# Mutating an antibody Fv against the ribonuclease P protein component

The site on this target, the ribonuclease P protein component from Actinomycetota, mixes three kinds of chemistry. Hydrophobic side chains lie among lysines and arginines, beside a short loop that exposes backbone polar groups. A binder must cover the first while finding partners for the other two. All structures and effects on binding described here come from computational prediction, not from experiment.

Target sequence: MKTGSKTSGQATVLYLQRDESLTHARFGFIVSKAVAGAIGRNLIKRRLRAIAKEILENHPKGFNAVIRAMPEAKGFEWNRLHQEVLSNVNAALNK

Starting Fv: VH: EVKLLESGPGLVQPSQTLSLTCTVSGFSLTDYPVSWVRQPPGKGLEWIAAILTETSAAYNSALKSRLSINRDTSKSQVFLKMNSLQTEDTAIYFCTRIDDQGQLDYWGPGTMVTVSS VL: DIQMTQSPPSLSASLGDKVTITCQASQDISNYLAWYQQKPGKAPRQLIRYASELLLGTPSRFSGSGSGRDFSFSISNVASEDIASYYCLQYYSDFTFGAGTKLEIK

A model of the two together, with the target as the first chain:
């Protein structure tokens, strides 16, 4: 069954589509030039990938997700970004 | 222990291409980007370029047309090339690591490059 | 591109003095400014991040302040080991160093 959702936080927007037929799960990341310079965009993506890797260990299949960074992400501490993303993914998967 | 070590030709002639190598240890290039910074004798620091992924880099806009930067993650090496050398490219060239906060936390000792006839 | 204007280019101080170095950014960079120390013949070492936060191992006589475009770096009670060049670095959008300030002790 396919279902899609959008979950907004302060620094990120999560787009998640559940599909029970998927044998894997995947994350994509969008960080536009409006958010940061090239080095900063790479840093934000690396943080988001690390969070996604942790999530995939517990939720290895049945969805595709895209995390879009907002300009506010530049100023977030690592732990704050981690908590926002983890909370939003858990909420989306439990709907 | 994090270490970075530059190697290069020492002396090159004008119009030639500079090739520099940074060999890193104590971390993976997939975990931390590496950057190049140069310093002409008696002058200040100038950021040159950073390698971010296998296909993504950032460059100082004033130098971008003469630069390319690559990496070989399996060898823990970063490569910088600079074309069309001139005498004002004479400098100490440092490689340095970009940390999780976007800052330059570890530096190599630098390698001197002299561009002279 | 972001320009960084650092002044003065050089300072001469006596032991125990307070010295202040400034950097001005060409645009608002929030607090994404670092200060580096470079002793003669050595690679630079970072002292301060986020304009005012001392790194572990930075003596408390060093300080930084500012936000937006205008930033200051101070050394209180200057010691002989403080002979070095000092650079600001903006890291808001990639990297730009200030031109540097050479500190000498008379």

Numbering is sequential along each chain, and binder positions are labelled heavy or light. At the start, heavy A50, L52, A58 and I98 and light F95 surround target I39. Light D94 hydrogen-bonds to the backbone of target A38 and I39, while light Y32 and Y92 meet target K74. Each mutant is built on, and compared with, the best design so far, called the incumbent.

## Heavy P33Y + D99G

Heavy P33Y + D99G is predicted to be neutral, so the starting design stays. In CDR-H1, the proline only grazes target N42 and R46, whereas tyrosine packs against N42, L43 and R46 and hydrogen-bonds to the N42 backbone. Heavy 99 remains marginal to target L43, and light Y32 and Y92 each lose a contact with target K74. Gains and losses may cancel.

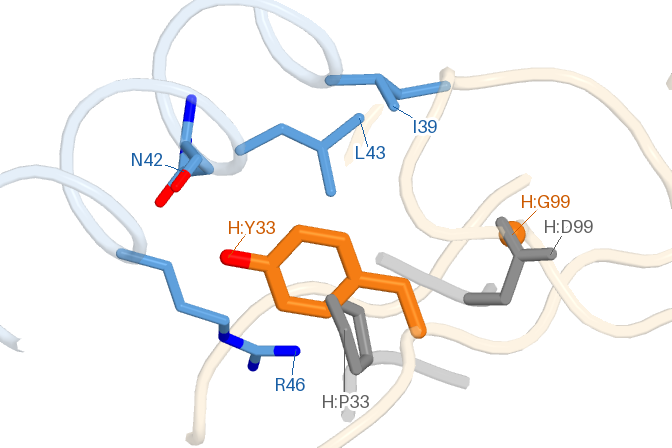
Heavy P33Y + D99G near target I39, N42, L43 and R46, with old side chains gray, new ones orange and target residues blue. Each close-up shows one of several predicted models, with close polar atoms joined by dashes; the text goes by what most predictions agree on, which may be fewer bonds.

## Light D94V

With light D94V, the modelled interaction gets much weaker. Valine cannot make the hydrogen bonds that this CDR-L3 aspartate forms with the backbone of target A38 and I39, which may explain why no reliable binding mode emerges.

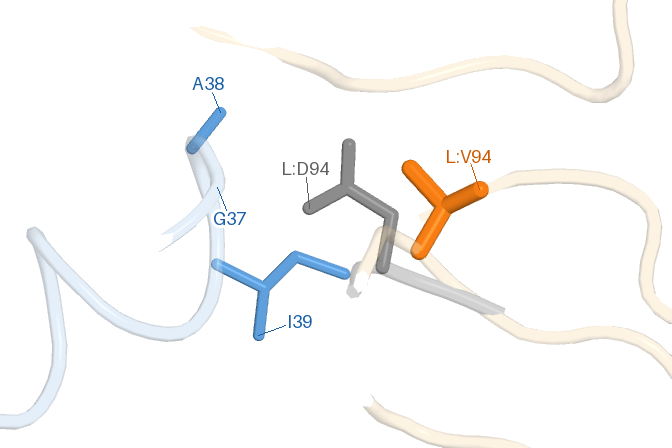
Light D94V beside target G37, A38 and I39.

## Light D94A

Light D94A is a far poorer predicted binder, and its placement on the target is uncertain. Since a small side chain fares like a branched one, the missing carboxylate is a likelier cause than crowding.

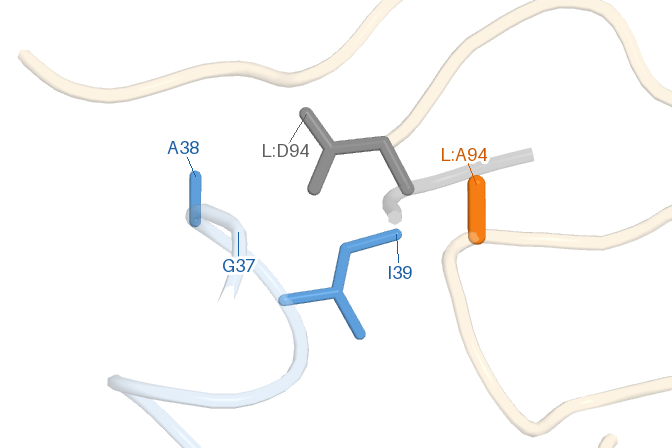
Light D94A with target G37, A38 and I39.

## Light Y92T + D94L

Light Y92T + D94L is expected to be a weaker binder. The Fv docks differently: light 92 trades its contacts with target K74 for a backbone-to-backbone hydrogen bond with A38, and the leucine only brushes target I39. The aspartate's hydrogen bonds are again absent, though the two mutations cannot be weighed separately.

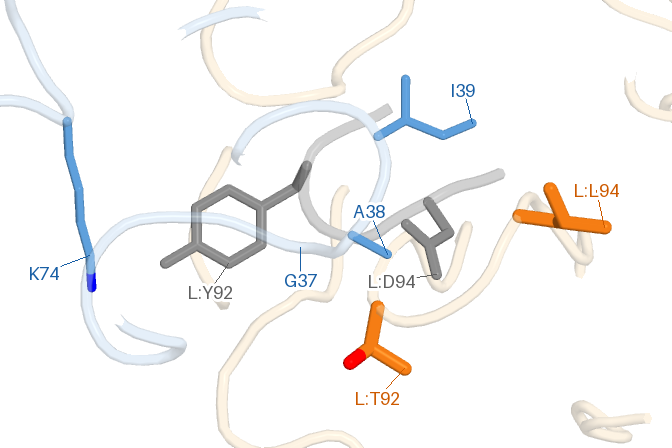
Light Y92T + D94L with target G37, A38, I39 and K74.

## Heavy P33L

Heavy P33L is predicted to stabilize the complex and becomes the incumbent. Leucine packs against target N42 and L43, probably covering helix surface that proline leaves open. Tyrosine reaches this surface too, but its effect is confounded by heavy D99G. Elsewhere, framework residue heavy W47 now meets target I39, and light Y32 gains a hydrogen bond to the backbone of target G75.

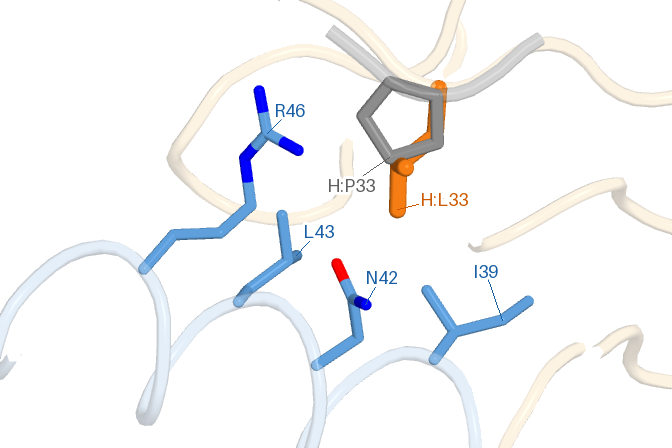
Heavy P33L near target I39, N42, L43 and R46.

## Heavy A50V

The modelled interaction gets weaker with heavy A50V. Both side chains touch target I39 from CDR-H2, but the mutant loses the heavy W47 contact with I39, the light D94 contact with target G37 and the heavy D31 backbone hydrogen bond to target R46. The added bulk seems to disturb an already close fit.

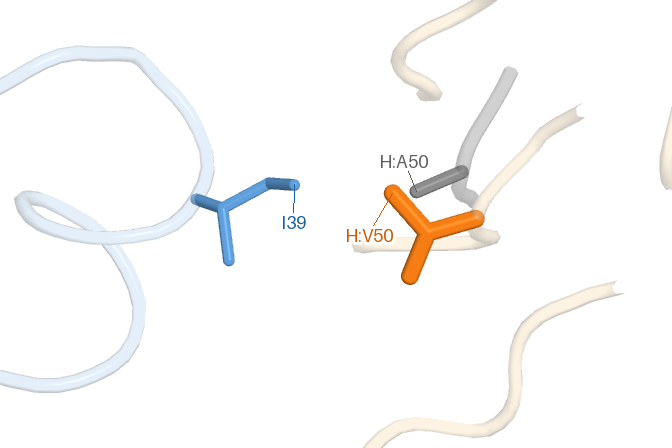
Heavy A50V against target I39.

## Light Y32F + S93R

Light Y32F + S93R is a better predicted binder and is carried forward. Phenylalanine gives up the tyrosine's hydrogen bonds to the backbone of target K74 and G75 but packs against both residues. Where serine scarcely reaches target G37, arginine lies along A36 and G37 and hydrogen-bonds to the backbone of K33 and A36. These bonds may outweigh the nearby positive charge of target R41, but neither mutation can be credited alone.

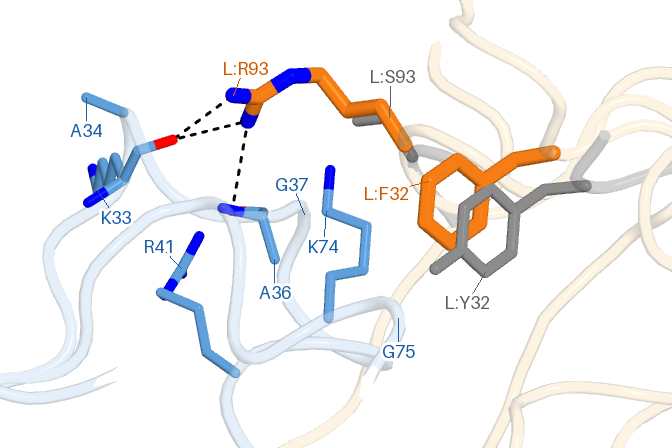
Light Y32F + S93R with target K33, A34, A36, G37, R41, K74 and G75.

## Light D94N

Light D94N is predicted to be strongly deleterious, and no dependable pose is found. Asparagine keeps the size of aspartate but replaces one oxygen with an amide group and loses the charge. The backbone of target A38 and I39 thus appears to need a charged acceptor, presumably for its NH groups.

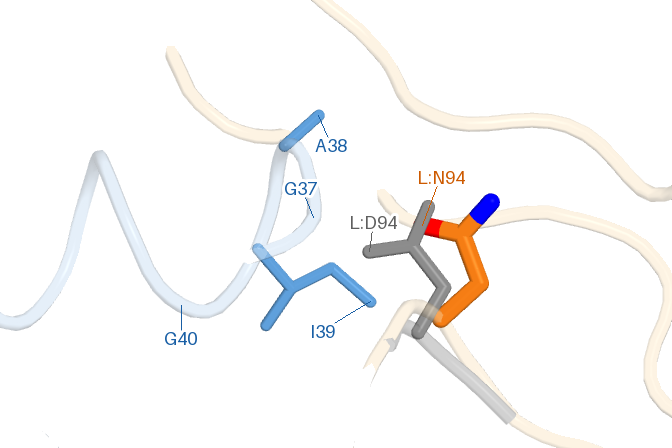
Light D94N, laid onto the earlier design's pose, with target G37, A38, I39 and G40.

## Heavy L52G + light F95P

Heavy L52G + light F95P is expected to be a much weaker binder. The leucine covers target A38, I39 and N42, while glycine retains only a faint contact with N42. Proline still touches I39, but heavy A58 no longer does. A new salt bridge from heavy E54 to target R49 does not compensate. Thinner hydrophobic cover is a plausible cause, although either mutation could dominate.

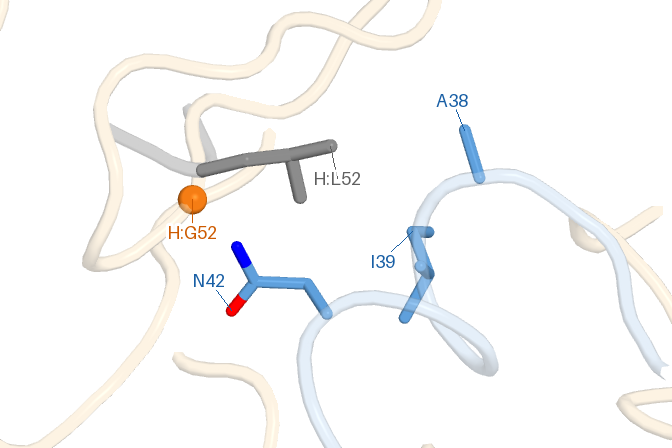
Heavy L52G with target A38, I39 and N42.

## Heavy D99G

On its own, heavy D99G is predicted to destabilize the complex severely, leaving no trustworthy pose. The aspartate hardly touches target L43, so direct contacts do not explain this; it may help shape CDR-H3. The neutral result alongside heavy P33Y suggests that the cost depends on the surrounding sequence.

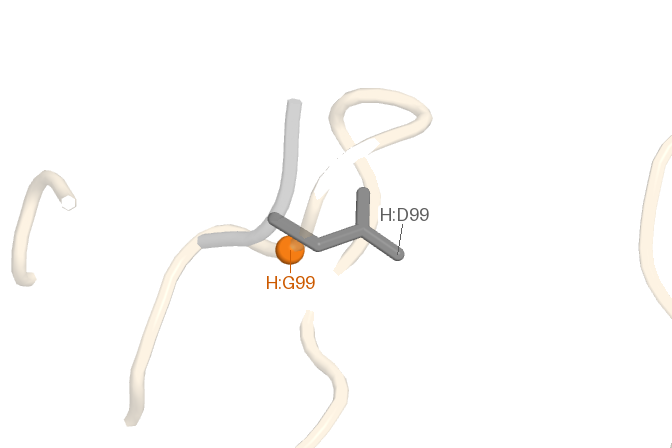
Heavy D99G, laid onto the earlier design's pose, with no target residue close enough to be drawn.

## Light R93D + D94N

The modelled interaction becomes far weaker with light R93D + D94N. Both positions lose their hydrogen bonds to the target backbone, and heavy W47 and I98 lose contact with target I39. An aspartate one position earlier apparently cannot substitute for light D94. Because light D94N is already damaging, the share due to light R93D is unclear.

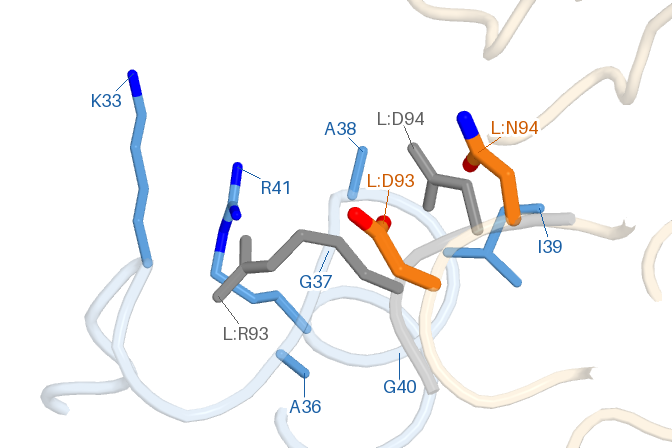
Light R93D + D94N with target K33, A36, G37, A38, I39, G40 and R41.

## Heavy D99G + light R93K

Heavy D99G + light R93K is a much poorer predicted binder, with no convincing placement. Lysine keeps the charge but has fewer donors for the backbone of target K33 and A36. Heavy D99G alone gives a comparable result, however, so little can be inferred about the lysine.

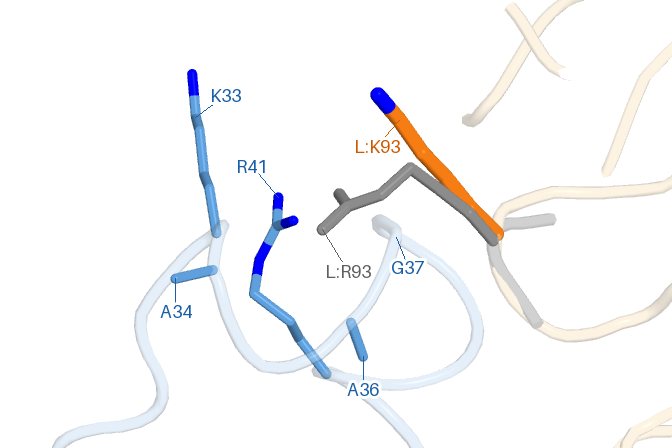
Light R93K, laid onto the earlier design's pose, with target K33, A34, A36, G37 and R41.

## Heavy T53S

Heavy T53S is predicted to be neutral and is not kept. Threonine just skims target N42 and serine makes no consistent contact, so the methyl group probably contributes little.

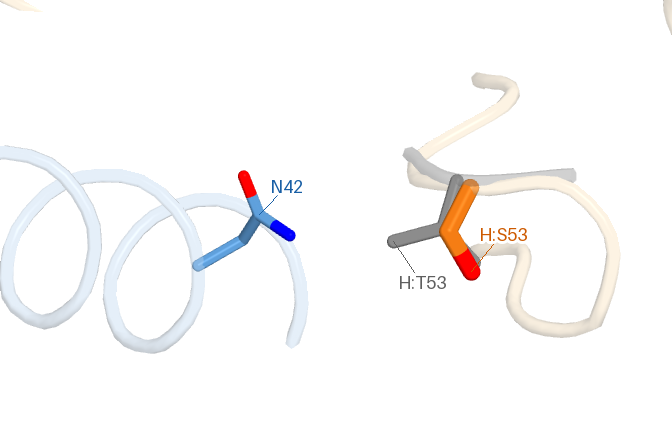
Heavy T53S near target N42.

## Heavy A58V

Heavy A58V is predicted to destabilize the complex markedly. Alanine packs against target I39, yet the larger valine hardly reaches it because the pose shifts. Heavy W47 leaves I39 and heavy L33 leaves target N42. New polar contacts, including a salt bridge from heavy D100 to target R47, do not make up the loss. As at heavy 50, there seems to be no room for branching.

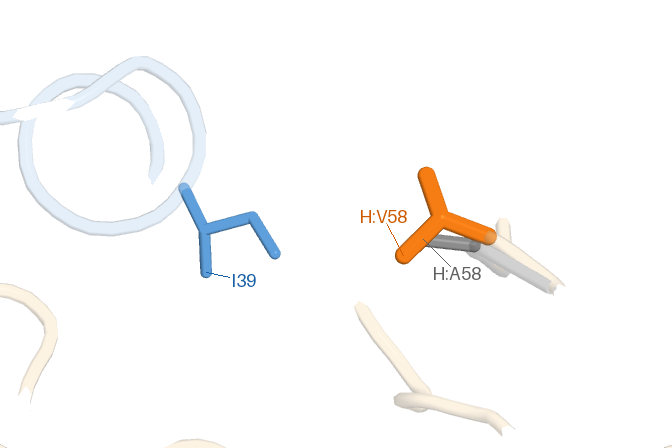
Heavy A58V and target I39, with the old binder laid onto the new pose.

## Heavy G102E

Heavy G102E is expected to be a stronger binder and replaces the incumbent. In CDR-H3, glycine makes only glancing contact with target L43. Glutamate packs against I39 and L43 and forms a salt bridge with target K74, so its aliphatic stem and charged tip probably both suit this mixed surface. Light Y91 gains a backbone hydrogen bond to K74, while light Y92 stops packing there and light R93 loses its bond to target A36.

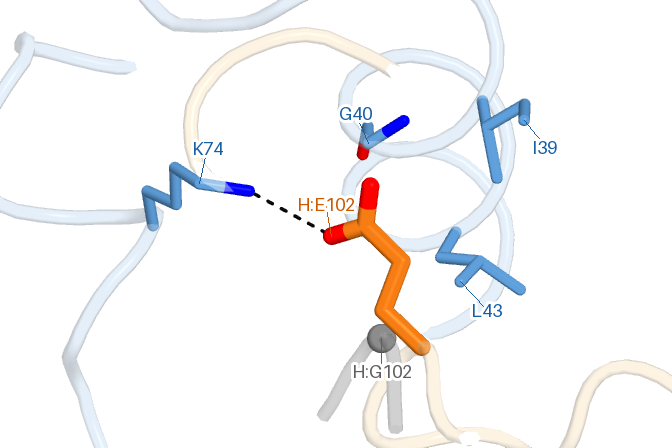
Heavy G102E with target I39, G40, L43 and K74.

## Heavy T53S

On the new incumbent, heavy T53S leaves the modelled interaction essentially unchanged and is set aside. The slight contact with target N42 again disappears, and heavy R71 comes near the like-charged target R46, without evident cost.

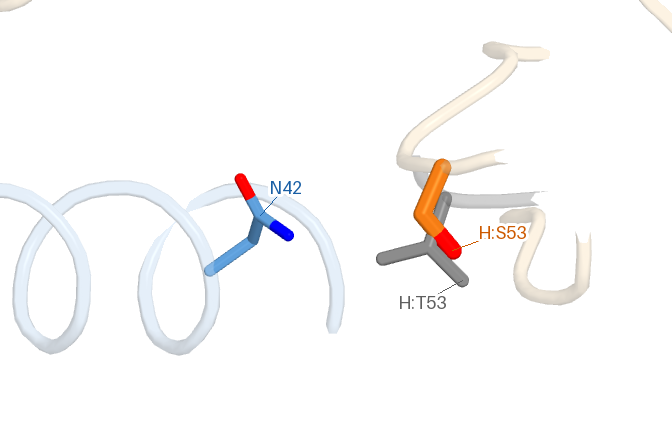
Heavy T53S beside target N42.

## What this target wants from a binder

The best design carries heavy P33L + G102E and light Y32F + S93R. It is a far better predicted binder than the start, with a confidently modelled interface.

Final Fv: VH: EVKLLESGPGLVQPSQTLSLTCTVSGFSLTDYLVSWVRQPPGKGLEWIAAILTETSAAYNSALKSRLSINRDTSKSQVFLKMNSLQTEDTAIYFCTRIDDQEQLDYWGPGTMVTVSS VL: DIQMTQSPPSLSASLGDKVTITCQASQDISNFLAWYQQKPGKAPRQLIRYASELLLGTPSRFSGSGSGRDFSFSISNVASEDIASYYCLQYYRDFTFGAGTKLEIK

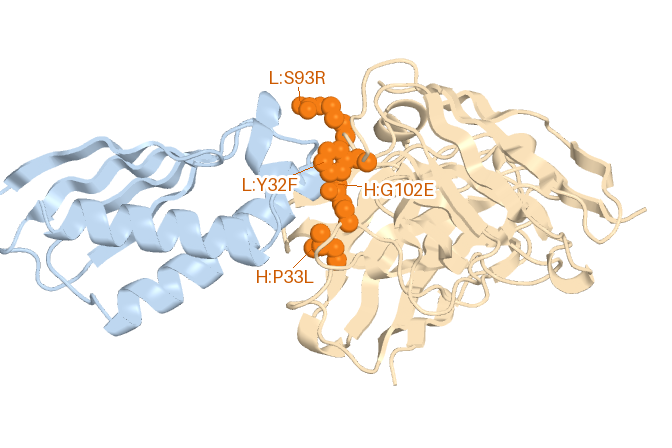
The whole final complex, with the target pale blue, the binder pale orange and side chains that differ from the start as orange spheres.

The predictions favor a close hydrophobic enclosure of target I39, formed by heavy W47, L52 and I98 and light F95, with small alanines at heavy 50 and 58. They favor aspartate at light 94 for the backbone of target A38 and I39, leucine at heavy 33 against target N42 and L43, and glutamate at heavy 102 to reach target K74. Light F32 on target K74 and G75 and light R93 on target K33 and A36 are supported as a pair. Heavy T30 and D31 add backbone hydrogen bonds to target R46, while heavy 53 accepts threonine or serine.

The predictions disfavor replacing light D94, even with asparagine, placing valine at heavy 50 or 58, and combining heavy L52G with light F95P. They also favor keeping heavy D99 in this background, despite its minimal contact with the target.